Target, a DUF3515 family protein from an unclassified Microbacterium: MLMLAAAMVTGCTTTIALDPAPAANDPRCANVSVRLPDTIEGLKRQWTDAQATASWGNKAAILRCGVEAPSQTTLQCLTIKGVDWTVDATNSPQLRLTTSGRTPAAEAIVDTRILSADKVAAALASTLQQLQATTAGCATPTPTPSPADGQKSQ

Starting design, a 68-residue minibinder: QEELDDYTEEELEELLKAIDELEERASKSPSSYGEYSEEFRAEYKQIKKEVKKKRKERRERRKKEKQQ

Predicted structure:
């Protein structure tokens, strides 16, 4: 009777406009795309018009697979359930989390008025294991003092 | 895929279902070009092929074991 209604919890009738990342066609991003969770913190996944992207809760969390790996590491680096992320707070209250040490990289853009970034990262962690760890992420962090870099926004 | 050796039958079925769902949604939304490129379509076909091969190998192994 209501079994079809449970399937509708994916929110498949809404299409979100996003832009694909530069390496969105990498086959490892296909492997990410098929493993993404149907919900994050109770918010439903929505379809997008950009390959290897996803939205939960009308862009409360956005995933884009195939982004450029972080080239400057003055940003904070976090490890959440085995996945390392750099954290960019330039566009607060949105946080941009980018996987570190994985090829290709993926980014999660989180509206912190709605979702906790660490919970979004935790919900995506198993899926992002599909992105091969190729270098040390947070295990070789930029030292807290970076006297030469001057690019920290703190 | 090498990780498919570690998937349970339920996980293999969920993976096939997820691929079928993505393919169906792409076909119903022609303006969703970025969701389903040729490279992605080829990778999805390869994943399905590998899953079906793994499930067939497991069925044959179980059939042989039941005969003992």
């Amino acid at each position: 009777m209501l079994m079809l209604a449970a399937a509708m919890v994916t929110g498949c009738t809404t299409t979100i406009a996003l832009d694909p990342a530069p390496a969105a066609n990498d086959p490892r991003c296909a492997n990410v795309s098929v493993r993404l969770p149907d919900t994050i913190e109770g918010l439903k996944r929505q379809w997008t018009d950009a390959q290897a992207t996803a939205s939960w809760g009308n862009k409360a969390a956005i995933l884009r697979c195939g982004v450029e790996a972080p080239s400057q590491t003055t940003l904070q680096c976090l490890t959440i359930k085995g996945v390392d992320w750099t954290v960019d707070a330039t566009n607060s209250p949105q946080l941009r989390l980018t996987t570190s040490g994985r090829t290709p990289a993926a980014e999660a853009i989180v509206d912190t008025r709605i979702l906790s970034a660490d919970k979004v990262a935790a919900a995506l962690a198993s899926t992002l294991q599909q992105l091969q760890a190729t270098t040390a992420g947070c295990a070789t962090p930029t030292p807290t003092p970076s006297p030469a870099d001057g690019q920290k926004s703190q | 895929q090498e990780e498919l050796d570690d998937y349970t039958e339920e996980e293999l079925e969920e993976l096939l279902k997820a691929i079928d769902e993505l393919e169906e949604r792409a076909s119903k939304s022609p303006s969703s070009y970025g969701e389903y490129s040729e490279e992605f379509r080829a990778e999805y076909k390869q994943i399905k092929k590998e899953v079906k091969k793994k499930r067939k190998e497991r069925r044959e192994r179980r059939k042989k074991e039941k005969q003992q």

The site comprises a helical stretch of the target, including A30, N31, V34 and R35, and neighboring loops bearing N25, W47 and Q51. In the starting design, binder helix 1 lays L15, A18, I19 and L22 against target V34, while L22, R25 and, from helix 2, E35 meet target W47. Also on helix 2, binder F40 rests among target N25, C29, A30, Q51 and A52, and E43 and Y44 flank target A30. Binder loop residues E3 and Y7 make polar contacts with target R35.

All structures and binding outcomes here are computer predictions, not measurements. Substitutions are always in the binder, and each mutant is compared with the baseline, the best design up to that point.

The mutant Q1R/F40Y is computed to be favorable. On helix 2, Y40 keeps most of the phenylalanine's packing, exchanges target A52 for D26, and adds a hydrogen bond to target S33, as its hydroxyl allows. The terminal R1 grazes target N31, where glutamine had no lasting contact. The pose also shifts, so the gain cannot be assigned to the hydroxyl alone. This mutant becomes the baseline.

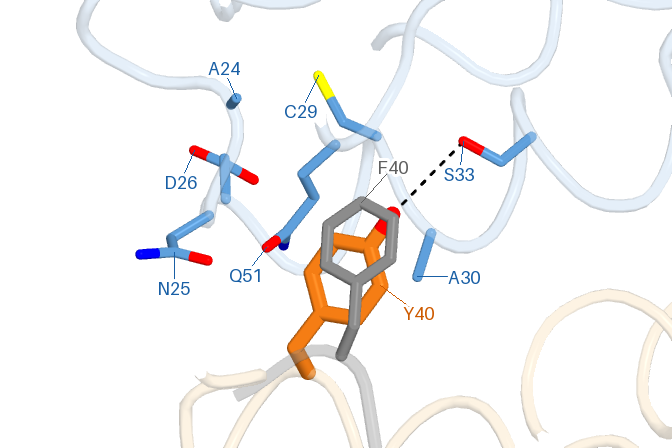
F40Y near target N25, C29, A30, S33 and Q51, with the old side chain in gray, the new one in orange and target residues in blue. Dashes in these pictures mark polar contacts in a single prediction; the text counts only contacts that most of the models share.

E2A/E21D/R25V is expected to reduce affinity sharply, and no reliable complex is obtained. In the baseline, binder E2 lies against target Q130, and on helix 1, R25 packs on target W47 while E21 brushes it. All three replacements are shorter, and aspartate and valine are relatively poor helix formers, so both reach and helix stability may suffer. The baseline is unchanged.

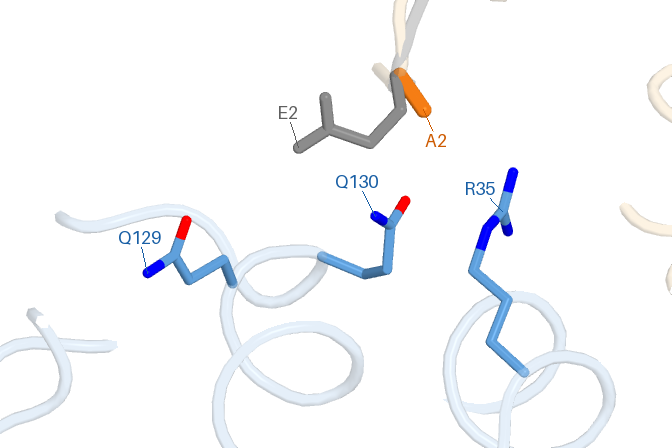
E2A with target R35, Q129 and Q130.

For L22E/Y40F, predicted affinity is higher. Binder L22 touched target S33, V34 and W47, whereas E22 retains only V34. Restoring F40 gives up the hydrogen bond to target S33, which is evidently dispensable. Elsewhere, binder K28 comes to lie on target W47, and binder R25 approaches the like-charged target R45. These contacts do not readily explain the gain, but both substitutions are carried forward.

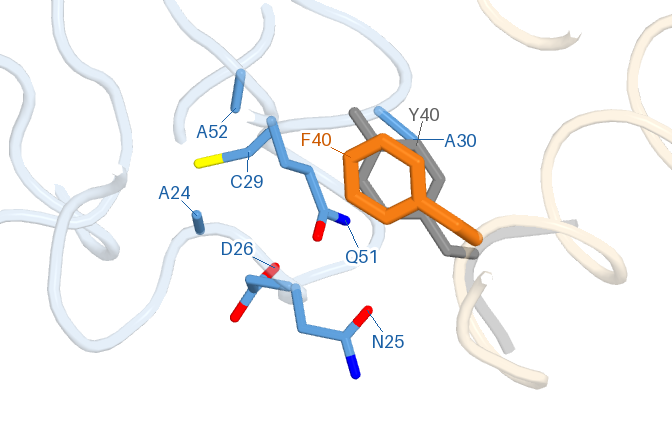
Y40F with target N25, C29, A30 and Q51.

I19V/S37Q leaves predicted affinity essentially unchanged. The smaller V19 still packs against target V34 from helix 1. On helix 2, serine's contact with target N25 gives way to glancing contacts between Q37 and target N25 and Q51. Both changes appear tolerated, and neither is kept.

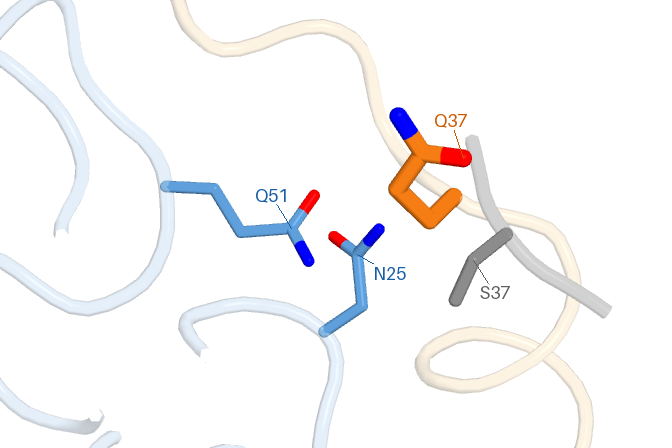
S37Q with target N25 and Q51.

L15I/S37Q is strongly disfavored by the calculation. Binder L15 had packed on target V34 and R35, and S37 on target N25, but the mutant finds no dependable binding mode. Because S37Q was tolerated in the preceding mutant, L15I is the likelier cause. Isoleucine branches close to the backbone, which may prevent helix 1 from seating on target V34 as it does with leucine. The baseline stands.

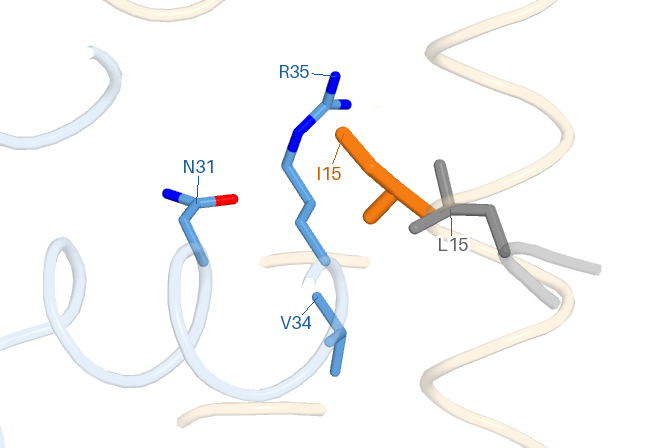
L15I with target N31, V34 and R35.

With L15I/Y44F/I47V, predicted affinity is much lower, and the placement of the binder is uncertain. Binder Y44 covered target A30 and V34 and hydrogen-bonded to the A30 backbone, which the phenylalanine side chain cannot do. Binder I47 only skimmed target N31 and R35. The recurrence of L15I could account for the loss, so little can be concluded about the two helix 2 changes. All are discarded.

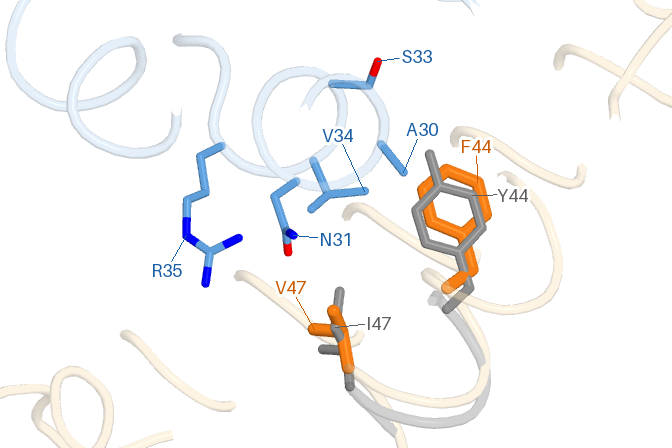
Y44F and I47V with target A30, N31, V34 and R35.

S32M/E39Q is computed to be about neutral. In the loop between the binder helices, M32 preserves contact with target D49 but loses serine's hydrogen bond to that residue's backbone. On helix 2, E39 lay against target P27, while Q39 only just reaches target N25. Neither original interaction seems essential, and the baseline is retained.

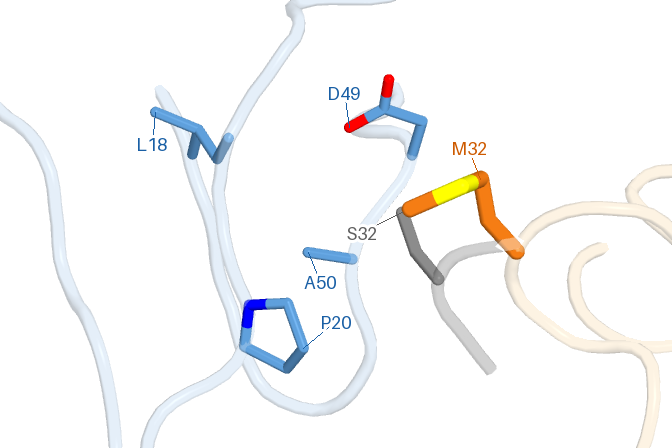
S32M with target P20, D49 and A50.

E3D/S37Q/Y44L is expected to enhance affinity. Neither acidic residue at binder position 3 engages the target steadily. Q37 trades serine's packing on target N25 for a hydrogen bond to target Q51, while L44 keeps contact with target A30 but gives up tyrosine's backbone hydrogen bond and its contact with target V34.

Helix 1 also adjusts: binder E22 now hydrogen-bonds to target S33, and binder E21 settles on target W47. Contacts of binder L15 with target R35, binder K28 with target W47 and binder Y33 with target A50 lapse. Since S37Q brought no gain earlier, the benefit may depend on the combination, perhaps with the smaller L44 making room for E22 at target S33. This is the new baseline.

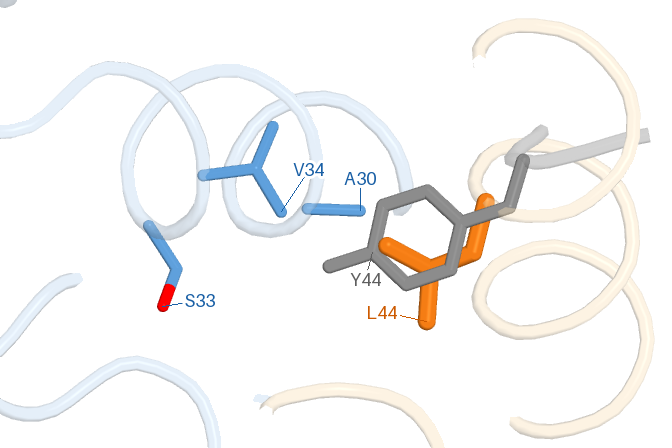
Y44L with target A30, S33 and V34.

Y7N/E22K/E43M is computed to be highly unfavorable, with no well-defined complex. Each substitution alters a hydrogen-bonding residue: binder Y7 bonded to target R35, E22 to target S33 and the A52 backbone, and E43 to target N31. Lysine cannot accept hydrogen bonds as glutamate does, and it adds positive charge on a helix that already brings R25 close to target R45. That is a plausible cause, although it is not isolated. The mutant is set aside.

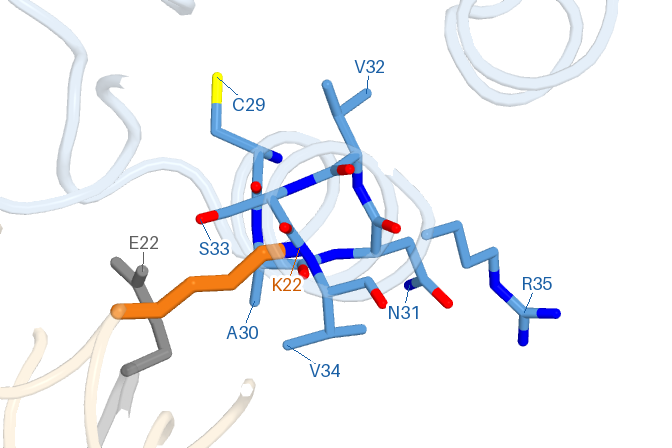
E22K with target A30, S33 and V34.

For R25L/Q37S, predicted affinity is lower. Binder R25 packed on target W47 and Q51, whereas L25 makes only marginal contact with target T48. S37 replaces the hydrogen bond to target Q51 with bonds to target N25. Binder E35 and Y36 gain contacts with target N25 and Q51, respectively, but E22 loses its bond to the target A52 backbone and E24 leaves target W47. Removing the like-charge pairing with target R45 apparently does not make up for the weakened hold of helix 1. The baseline remains.

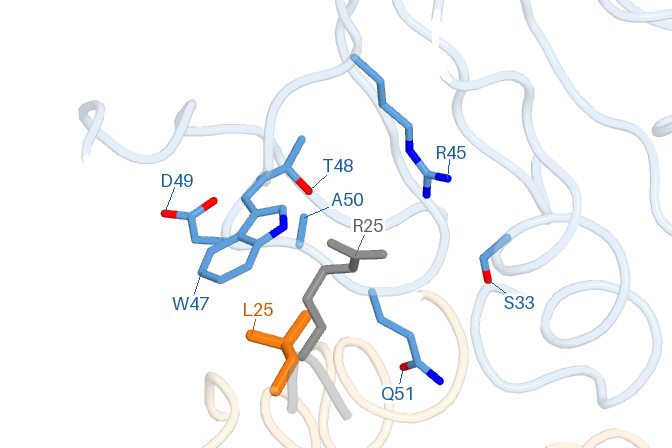
R25L with target R45, W47, T48 and Q51.

The calculation favors Y33F/I47N. In the binder loop, F33 keeps tyrosine's packing on target P20, N25 and Q51 and its backbone hydrogen bond to N25, and it adds contact with target A24. On helix 2, I47 merely rested on target N31, whereas N47 hydrogen-bonds to both N31 and R35, suggesting that an amide suits this polar edge. Binder Y7 loses its own bond to target R35. Both substitutions enter the baseline, their separate contributions unresolved.

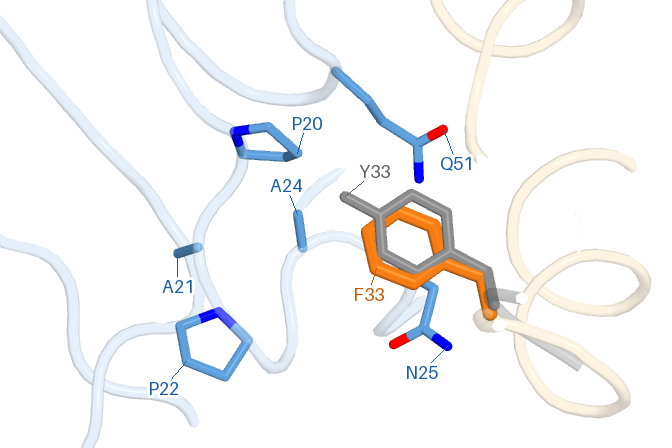
Y33F with target P20, A24, N25 and Q51.

A26T/E39V/F40L is expected to reduce affinity greatly and yields no credible pose. Binder A26 sat at the fringe of target Q51, E39 on target P27, and F40 across target A24, N25, C29, A30 and Q51. Leucine may be unable to fill a surface that accommodates either phenylalanine or tyrosine, and the two new beta-branched residues could also weaken the helices. None is adopted.

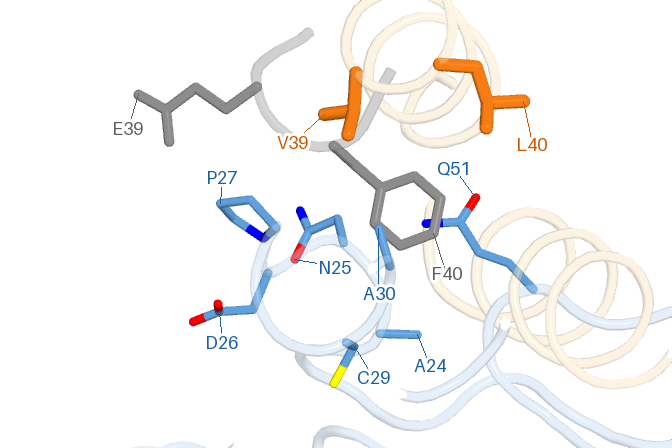
F40L and E39V with target N25, P27, C29, A30 and Q51.

Predicted affinity for R1F/R25H/F40L is likewise far lower, and the complex is not modelled with confidence. Binder R1 had only faint contacts with target N31, R35 and Q130. R25, however, now runs along target T48, D49, A50 and Q51 in the baseline, a span that histidine probably cannot cover. F40L again removes the aromatic ring from helix 2, so either of these changes could be responsible. The baseline is kept.

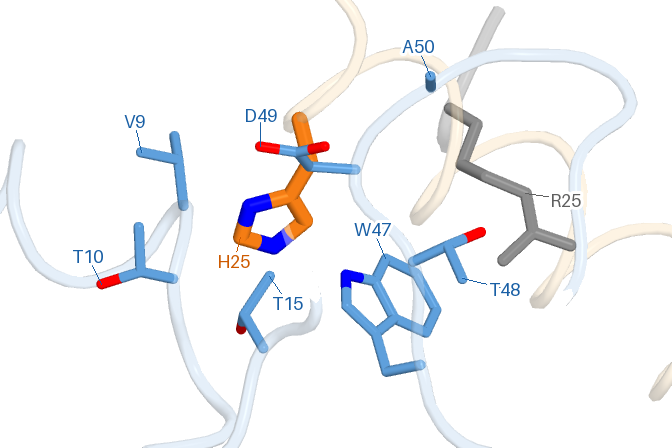
R25H with target W47, T48, D49 and A50.

I19M/A26E is computed to be very unfavorable, leaving the binder without a settled position. Binder I19 packed on target V34, and A26 lay just within reach of target Q51. Both helix 1 replacements are longer and may crowd the interface or the binder's own core, although the baseline contacts do not show which matters. Neither is retained.

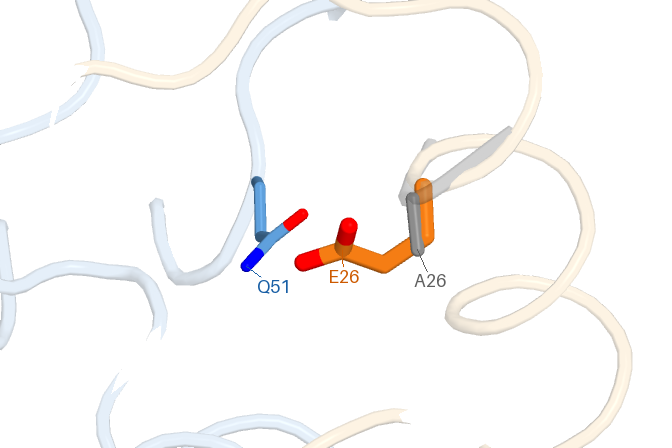
A26E with target Q51.

Y7L/E21M/Q37K is heavily disfavored by the calculation, and no trustworthy pose emerges. Binder Y7 had only a light contact with target R35, E21 packed on target W47, and Q37 hydrogen-bonded to target Q51. Lysine replaces a neutral donor and acceptor with a charged donor, which may fit poorly there. The contacts alone do not explain so large a loss, and the baseline carries on.

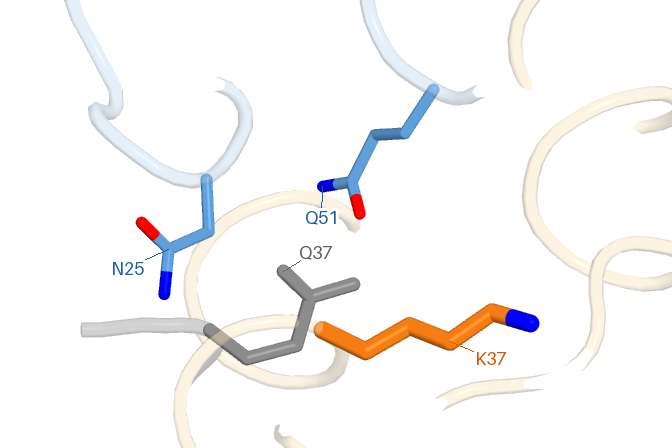
Q37K with target N25 and Q51.

R25L/Q37P is expected to reduce affinity severely, with no convincing binding mode. Leucine lacks arginine's reach along target T48 to Q51, while proline cannot reproduce the hydrogen bond to target Q51 and may distort helix 2. R25L gave a smaller loss when paired with Q37S, which suggests an added cost from proline, though the baseline has since changed. This mutant is dropped.

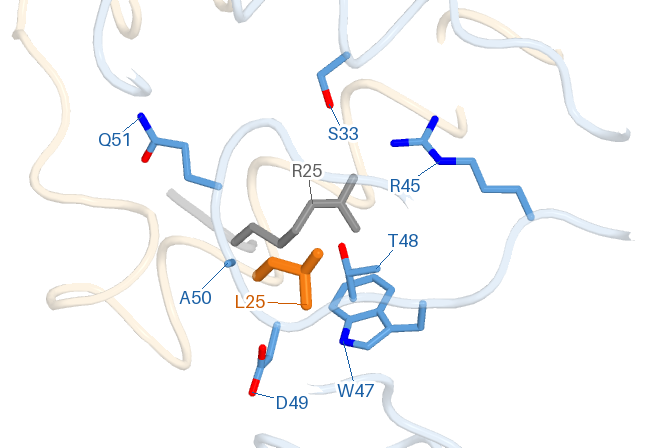
R25L with target W47, T48, D49, A50 and Q51.

With R25Y/F33I, predicted affinity falls steeply and the pose is again unreliable. Tyrosine is large but rigid, and may not follow target T48 to Q51 as the flexible R25 does. Isoleucine removes the flat ring that the binder loop laid against target P20, A24, N25 and Q51. The two effects cannot be separated, and the baseline is unaltered.

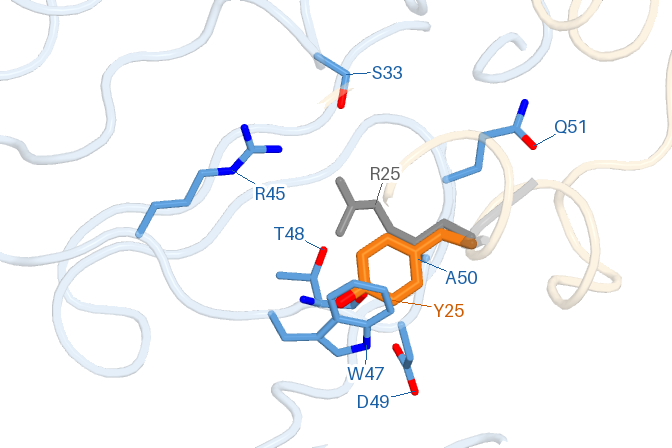
R25Y with target R45, W47, T48, D49 and Q51.

L4F/E14F/E43V is computed to be favorable. Binder L4 and E14 had no persistent target contacts, but F4 packs on target R35, and F14 extends the helix 1 interface onto target D38, R45 and W47. Aromatic rings pack well against arginine and tryptophan, which may explain the gain. V43 keeps target A30 while relinquishing P27 and the hydrogen bond to N31. Binder A18 also gains target W47, whereas E22 leaves target V34 and F40 leaves target A24. All three substitutions are kept.

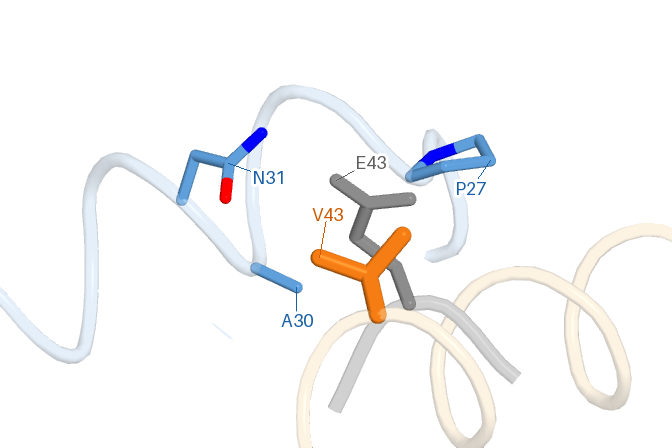
E43V with target P27, A30 and N31.

This last mutant is the best design overall, with a confidently modelled interface and a predicted affinity far above that of the starting design. Its sequence is: REDFDDYTEEELEFLLKAIDEEEERASKSPSSFGEYQEEFRAVLKQNKKEVKKKRKERRERRKKEKQQ

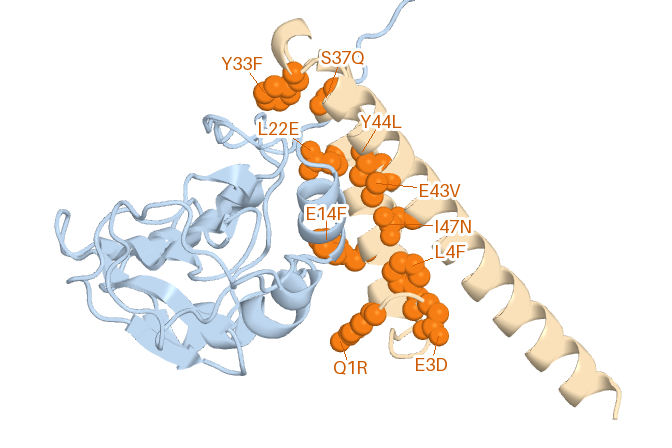
The final complex, with the target in pale blue, the binder in pale orange and side chains that differ from the start as orange spheres.

For this target, the predictions favor nonpolar side chains on helix 1 over target V34, namely L15, A18 and I19 (or valine), with F14, K17, A18 and E21 around target W47. They favor aromatic rings at binder position 40, against target N25, C29, A30 and Q51, at position 33, against target P20 and A24, and at position 4, against target R35. Compact nonpolar residues at binder positions 43 and 44 suffice over target A30.

The favored polar contacts are binder E22 with target S33 and the A52 backbone, binder S29 and Q37 with target Q51, and binder N47 with target N31 and R35. A long, flexible arginine at binder position 25 follows target T48 to Q51, and every mutant replacing it is disfavored despite its proximity to target R45. The calculations also argue against isoleucine at binder position 15, lysine at 22, larger residues at 26, loss of the ring at 33 or 40, and lysine or proline at 37. Because every mutant combines substitutions, these preferences remain inferences, best supported where a pattern recurs, as at positions 15, 25 and 40.